# Supplementary Note: Sequential mutations in a minibinder against bacterial thioredoxin

The target is bacterial thioredoxin, and the binder is a minibinder of 69 residues.

Target sequence: MALEVTDASFASDIIESGKPAMVDFWAVWCGPCRMVGPVVEELATEYQGKAVIGKVDVDTNQEVAAKYGIRNIPTILFFKDGEVVDKVVGVVPKEQLVEKLNAIL

Starting design, the first baseline: GKAAIIAKLRRALEQVRNSPNLSEAQRRFLLFNGENLLRDADEMSEAELREEYRWWAAQAYALMGLPFQ

Modelled complex:
Amino acid sequence: MALEVTDASFASDIIESGKPAMVDFWAVWCGPCRMVGPVVEELATEYQGKAVIGKVDVDTNQEVAAKYGIRNIPTILFFKDGEVVDKVVGVVPKEQLVEKLNAIL
Amino acid sequence: GKAAIIAKLRRALEQVRNSPNLSEAQRRFLLFNGENLLRDADEMSEAELREEYRWWAAQAYALMGLPFQ
């Protein structure tokens, strides 16, 4: 399952994990986020041990969302060595996320 | 220019504040992030501001049920 990441845990879960990461920013009121969520869960299973696949609820974790300038959801950020290296805004095919994940392994 | 985009952003923020079609969570998200964009605008290039405004505004107007401006 995708890791639930919070304002309090973001540094340890993502930045300090020692692994590349993909993070889905979402909210319950976001219709398109419902299309992305299942894909993120599939990738969490497929990339277990290889990358951290996380999700952040922007309604309850505004500090992380603000830090990374999340102004539209869904937004997915890709991290390598603690830094953002790629970004996807909106709904995209799973294959695009796979390509971006493989590029940062 | 940037002044025109900032004027649109200020208008859109006022519409968000007053919209009957937004939930409290939607309004909070839009205001927080729109006001942050407005605060940061002077430090952004026109191209950056235009792109960030388009993403923010597209979601804002869709949630309000209004045509994108």

Every structure described here is a computed model, and the binding outcomes are derived from those models, not from measurements.

## Round 1: A25L + D40I

This round combines A25L and D40I, both on binder helix 2. Predicted binding is much weaker, and the starting design remains the baseline. There, A25 only grazes target residues W29 and D59, while D40 forms a salt bridge with target R71. The double mutant has no reliable modelled placement on the target, so its new contacts can't be read. A likely factor is D40I, which swaps the negative charge facing R71 for an uncharged, greasy side chain, but the two mutations are not separated.

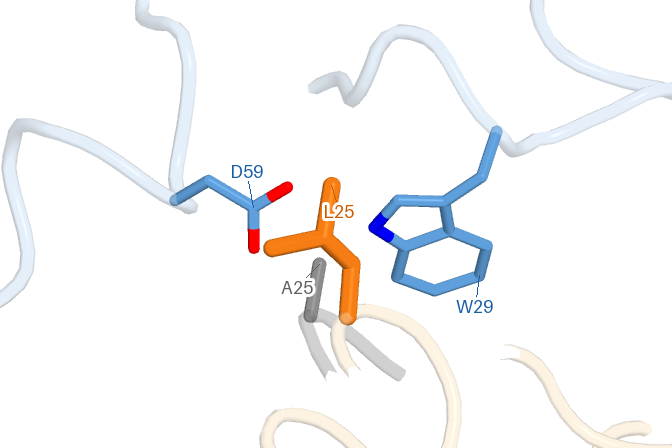
Close-up of A25L near target residues W29 and D59, with the old side chain in gray, the new one in orange and the target's residues in blue. The close-ups each come from a single predicted structure, whose polar contacts are dashed; the text goes by what most predictions agree on, which may be fewer bonds.

## Round 2: A25K + E52Q

Here A25K on helix 2 is paired with E52Q on helix 3. The pair ranks higher than the baseline and replaces it, so both mutations are carried forward. K25 now rests against target W29 and D59, where alanine had only marginal contact. At position 52, a salt bridge with target R71 gives way to a hydrogen bond to the same residue. Nearby, Q59 gains a hydrogen bond to N72, and N33 no longer lies against R71. Lysine's positive charge probably suits the acidic D59, though the gain belongs to the pair.

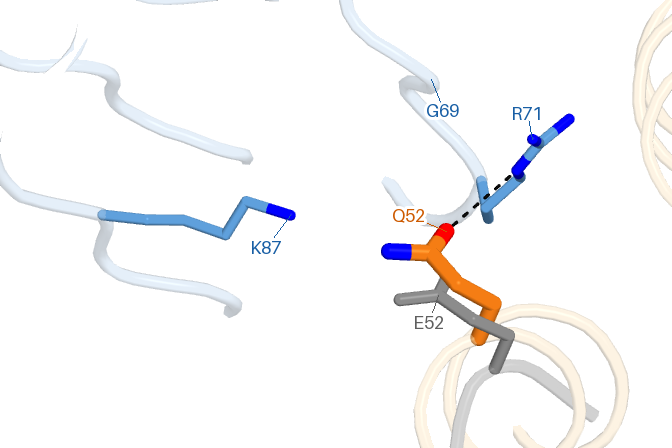
Close-up of E52Q with target residues G69, R71 and K87.

## Round 3: L37K

L37K is a single mutation on helix 2. Predicted affinity is far lower, and the baseline stays as it was. In the baseline, L37 lies against target R71, offering it a nonpolar surface. With lysine there, the model no longer finds a dependable pose. The probable reason is charge: lysine and arginine are both positive and should repel each other. Because nothing else changes, the predicted loss can be assigned to this position.

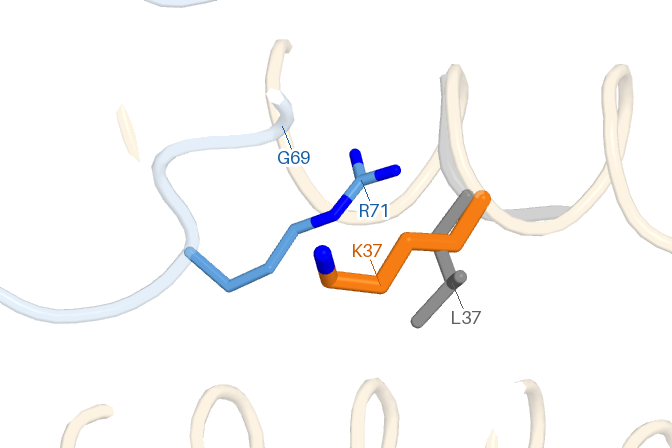
Close-up of L37K, laid onto the earlier design's pose, with target residues G69 and R71.

## Round 4: W55Y + A58R

Two helix 3 residues change together, W55Y and A58R. The result ranks far lower than the baseline, which is kept. W55 contributes a hydrogen bond from its backbone to target N72, and its side chain sits against V89. A58 has only slight contact with N72. The variant gives no trustworthy interface to compare. Arginine is much larger than alanine and may crowd its surroundings, but the tyrosine could equally be at fault.

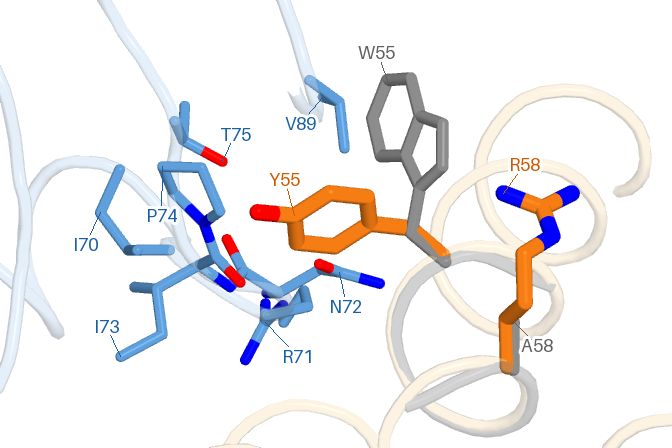
Close-up of W55Y and A58R, laid onto the earlier design's pose, with target residues including R71, N72, I73 and V89.

## Round 5: F29Y + N33E

F29Y and N33E both fall on helix 2. Predicted binding is much weaker, so neither mutation is retained. F29 has broad contact in the baseline, touching target W29, V58, R71 and I73, and N33 makes a backbone hydrogen bond to R71. Neither set of contacts can be confirmed in the variant, whose placement is uncertain. Tyrosine adds a polar hydroxyl to a ring in largely nonpolar company, which may be unfavorable; the role of N33E can't be told apart from it.

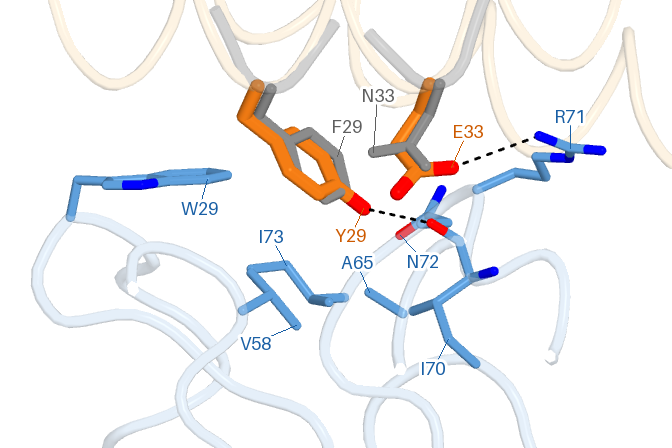
Close-up of F29Y and N33E with target residues including W29, V58, R71 and I73.

## Round 6: L37F + Q59N

This round joins L37F on helix 2 to Q59N on helix 3. The pair ranks far below the baseline, which carries on unchanged. L37 rests against target R71. Q59 does more: it hydrogen-bonds to N72, lies against that residue, and uses its side chain to hydrogen-bond to the backbone of I73. Asparagine keeps the amide but is shorter, so it may not reach these partners. Phenylalanine's extra bulk is another possible cause, and the model offers no firm pose to decide between them.

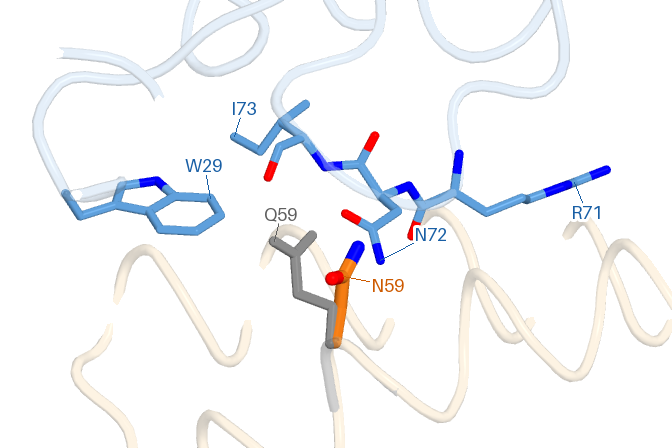
Close-up of Q59N, laid onto the earlier design's pose, with target residues W29, R71, N72 and I73.

## Round 7: F32H + W56G

F32H on helix 2 is tested with W56G on helix 3. Predicted affinity drops sharply, and the baseline is retained. F32 sits against target Q62 and A66, while W56 has slight contact with R71. Once both are replaced, the binder's position can't be modelled with confidence. Both mutations remove nonpolar surface, histidine by being more polar and glycine by having no side chain, and this is a plausible reason for the loss.

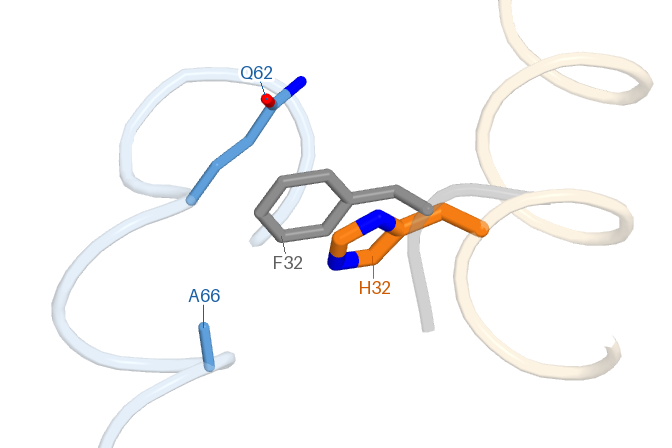
Close-up of F32H with target residues Q62 and A66.

## Round 8: Q59E

Q59E stands alone, on helix 3. It ranks far lower, leaving the baseline in place. The glutamine it replaces hydrogen-bonds to target N72 and to the backbone of I73, and also lies against N72. Glutamate is almost the same size, but it exchanges a neutral amide for a negative charge. That change is the likely problem, since size hardly differs, although the variant's lack of a settled pose hides which contact fails. Here the predicted loss does belong to position 59.

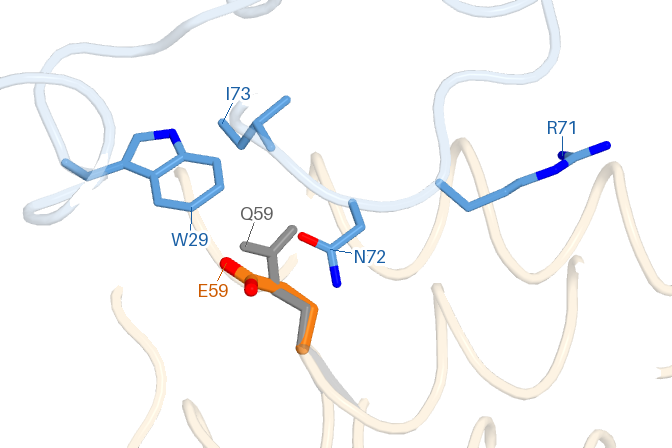
Close-up of Q59E, laid onto the earlier design's pose, with target residues W29, R71, N72 and I73.

## Round 9: W55E

W55E is another single mutation on helix 3. Predicted binding is far stronger, and the mutant becomes the new baseline. Tryptophan's side chain lay against target V89, and its backbone hydrogen-bonded to N72. Glutamate keeps the backbone hydrogen bond and adds a salt bridge with target K87. The attraction between opposite charges probably accounts for much of the gain, and no second mutation shares the credit.

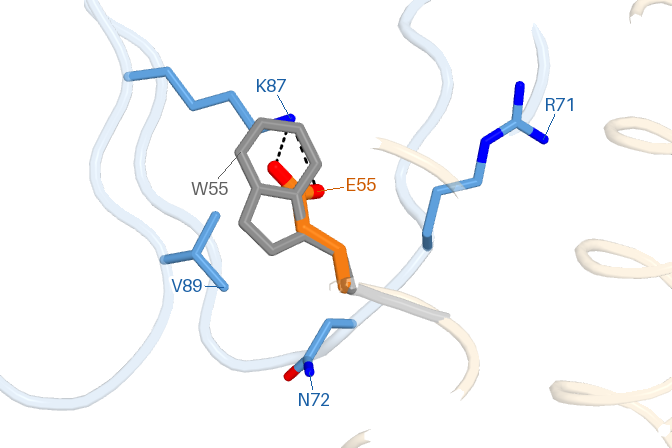
Close-up of W55E with target residues R71, N72, K87 and V89.

## Round 10: Q26N + N33M

Q26N and N33M are both on helix 2. Together they make predicted binding much weaker, and the baseline is unchanged. Q26 rests against target W29, and N33 holds its backbone hydrogen bond to R71. The variant has no well-defined docking position. Asparagine is shorter than glutamine and may lose its hold on W29, while methionine is bulkier than the asparagine it replaces. The round doesn't show which matters more.

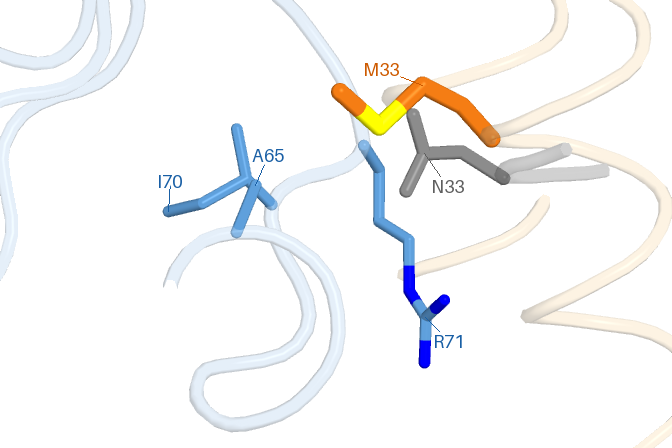
Close-up of N33M with target residues A65, I70 and R71.

## Round 11: Q26T + E55F

Q26T on helix 2 comes with E55F on helix 3. This version ranks far below the baseline, and both mutations are dropped. At position 55, the baseline has a salt bridge with target K87 and a backbone hydrogen bond to N72; at 26, glutamine lies against W29. Phenylalanine can't form a salt bridge, so the lost charge is a reasonable explanation. Threonine, smaller than glutamine, may also contribute, and the uncertain pose gives no way to weigh the two.

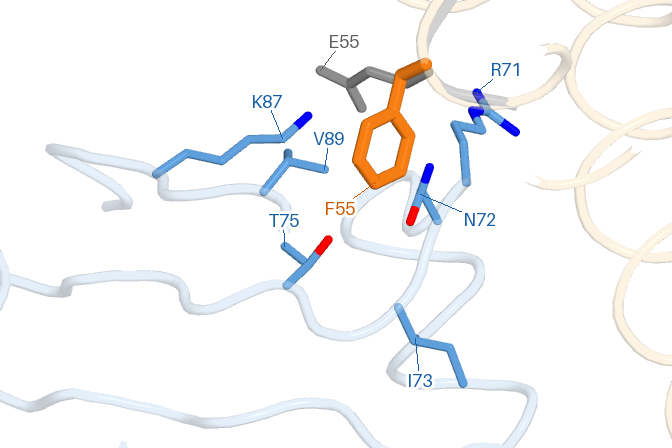
Close-up of E55F, laid onto the earlier design's pose, with target residues including N72, K87 and V89.

## Round 12: F32M + A58E

F32M on helix 2 is combined with A58E on helix 3. Predicted affinity is higher, and both mutations enter the new baseline. M32 still rests against target Q62 but no longer against A66, and E58, like the alanine before it, only skims N72. These contacts don't explain the improvement. At most, they fit the idea that methionine, being nonpolar like phenylalanine, is an acceptable substitute at 32.

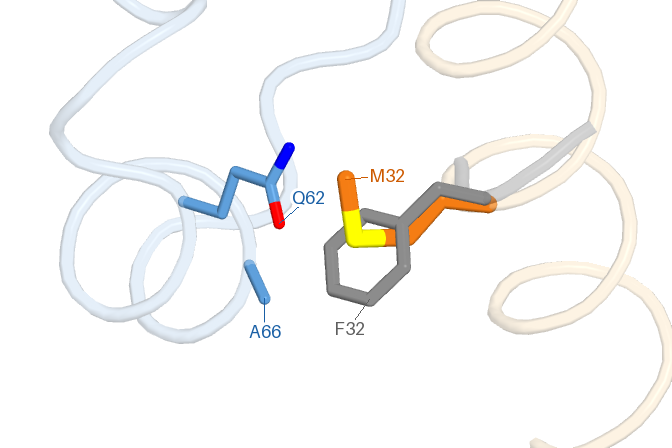
Close-up of F32M with target residues Q62 and A66.

## Round 13: F29H + Q59E

F29H on helix 2 is joined by Q59E on helix 3. Predicted binding is much weaker, and the baseline holds. F29 touches target W29, V58, R71 and I73; Q59 hydrogen-bonds to N72 and to the backbone of I73, and lies against both residues. Q59E was already very unfavorable by itself against an earlier baseline, so it may be enough to cause this loss. Any added cost of the more polar histidine remains unknown.

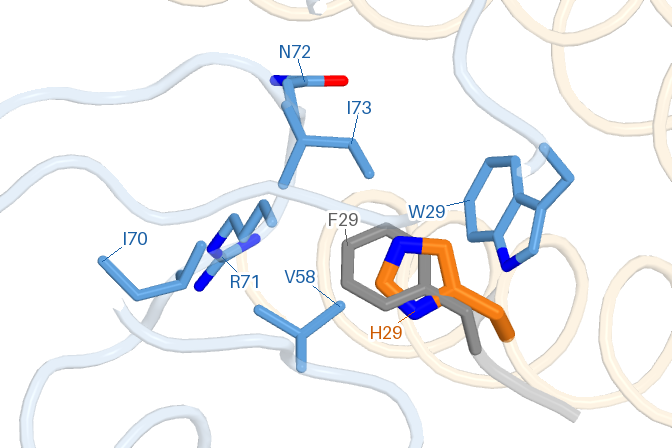
Close-up of F29H with target residues including W29, V58, R71 and I73.

## Round 14: F29M + Q59R

The same two positions change again, now as F29M and Q59R. The pair ranks far lower, and the baseline survives. The contacts at stake are those of the previous round, and once more the model can't place the variant reliably. Methionine is nonpolar but lacks an aromatic ring, while arginine brings a positive charge and greater length to a site held by a neutral amide. Either change could be responsible.

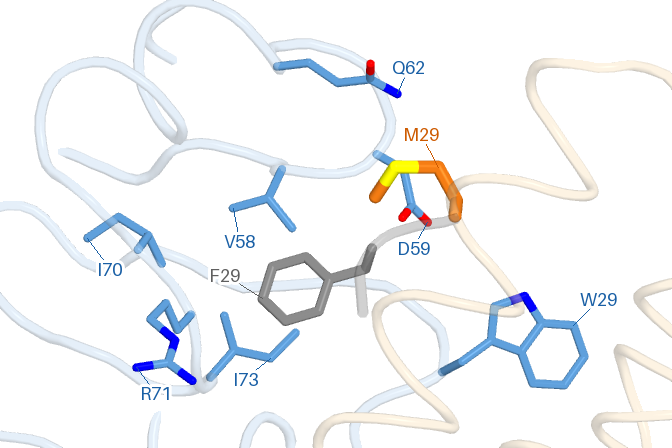
Close-up of F29M with target residues including W29, V58, R71 and I73.

## Round 15: N36L + Q52E

N36L on helix 2 is tried with Q52E on helix 3, which restores the starting residue at 52. Predicted binding is essentially unchanged, and the baseline is kept. L36 has the same faint contact with target A66 and R71 as N36 did. E52 forms a salt bridge with R71 in place of glutamine's hydrogen bond. Both polar side chains can engage the arginine, which may be why the exchange makes little difference.

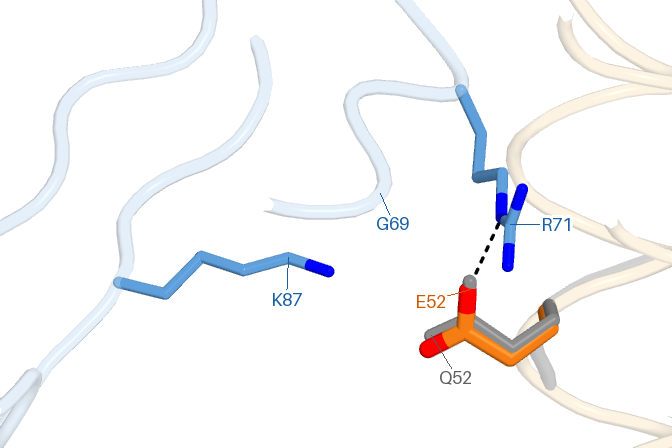
Close-up of Q52E with target residues G69, R71 and K87.

## Round 16: N33K + W56D

N33K on helix 2 is paired with W56D on helix 3. Predicted affinity is far lower, and neither mutation is kept. N33 makes a backbone hydrogen bond to target R71, which W56 also touches lightly. No dependable arrangement emerges for the variant. Lysine would place a second positive charge near R71, a likely source of repulsion, but the loss of tryptophan's large nonpolar surface may matter as much.

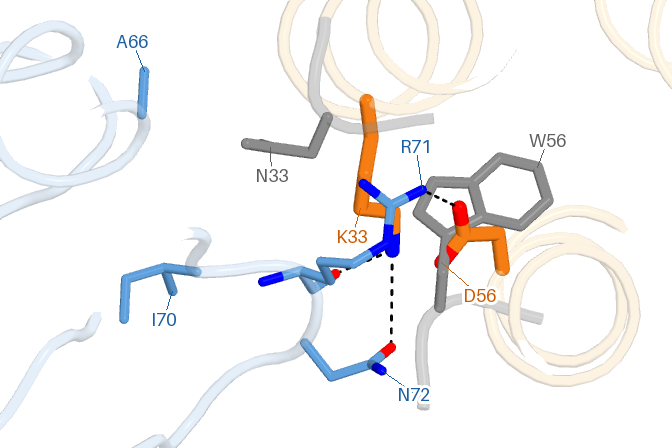
Close-up of N33K and W56D with target residues A66, I70, R71 and N72.

## Round 17: R11E + N33A

R11E on helix 1 accompanies N33A on helix 2. The pair ranks higher than the baseline and takes its place. Position 11 has no steady contact with the target before or after. A33 keeps the backbone hydrogen bond to target R71 and now also rests against that residue. Elsewhere, R28 meets Q62, F29 reaches I70, and M32 moves from Q62 to A66. Alanine's small, nonpolar side chain may allow a closer fit, though R11E could have contributed.

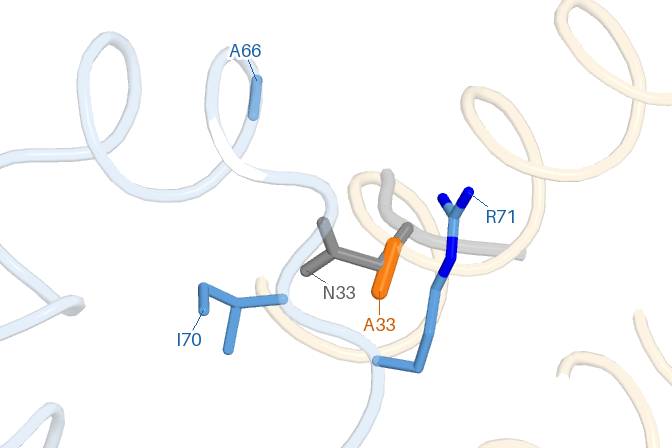
Close-up of N33A with target residues A66, I70 and R71.

## Round 18: M44I + E55D

M44I, in a loop, is combined with E55D on helix 3. Predicted binding is about the same, so the baseline stands. M44's slight contact with target R71 disappears. D55 keeps the backbone hydrogen bond to N72 and the contact with V89, but the salt bridge with K87 is gone, as is Q59's hydrogen bond to N72. Why these losses carry no predicted cost is not clear from the contacts.

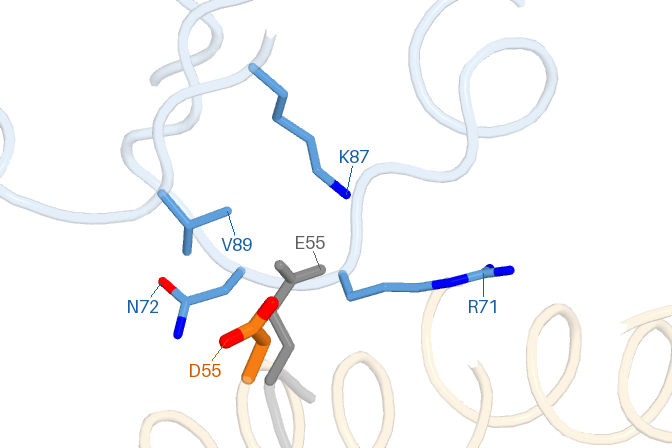
Close-up of E55D with target residues R71, N72, K87 and V89.

## The final design

The best design overall is the one from round 17. It carries R11E, A25K, F32M, N33A, E52Q, W55E and A58E, and its predicted binding is far stronger than that of the starting design.

Final design: GKAAIIAKLREALEQVRNSPNLSEKQRRFLLMAGENLLRDADEMSEAELREQYREWAEQAYALMGLPFQ

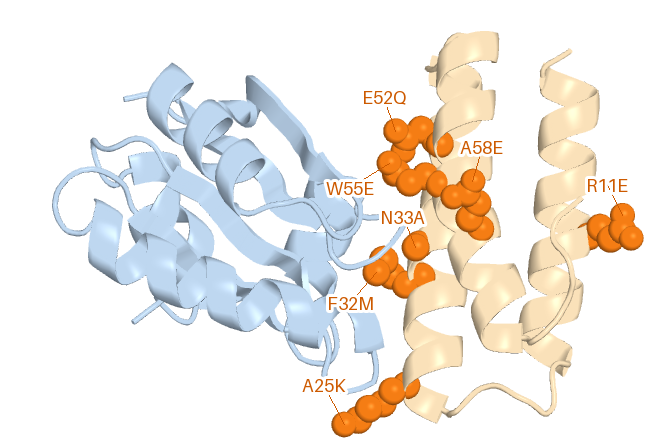
The whole final complex, with the target in pale blue, the binder in pale orange, and the side chains that differ from the start as orange spheres.

## What this target wants from a binder

The predictions favor a two-helix surface centered on target R71, N72 and I73, with W29 on one side and K87 and V89 on another.

The clearest lessons come from single mutations. Position 59 wants glutamine, which serves N72 and the backbone of I73; glutamate is strongly disfavored there, and asparagine and arginine appear only in failing pairs. Position 37 wants a nonpolar leucine against R71, not a positive charge. Position 55 gains greatly when tryptophan becomes glutamate, near K87. Aspartate holds that level in a pair, while tyrosine and phenylalanine occur only in pairs that rank far lower.

Other positions carry more doubt. Phenylalanine at 29 has the widest contact, and every pair replacing it fares badly, but it is never tested alone. At 33, alanine belongs to a favorable pair, whereas glutamate, methionine and lysine belong to unfavorable ones, which hints that a small residue fits best. Position 32 appears to accept methionine, and 25 lysine. Glutamine and glutamate seem nearly interchangeable at 52. Keeping Q26, D40 and W56 is the cautious choice, since each was replaced only in pairs that lost heavily.

Overall, the predictions favor acidic or neutral polar groups near R71 and K87, nonpolar contact around W29 and I73, and a neutral amide facing N72. They advise against adding positive charge beside R71, or changing the length or charge of Q59.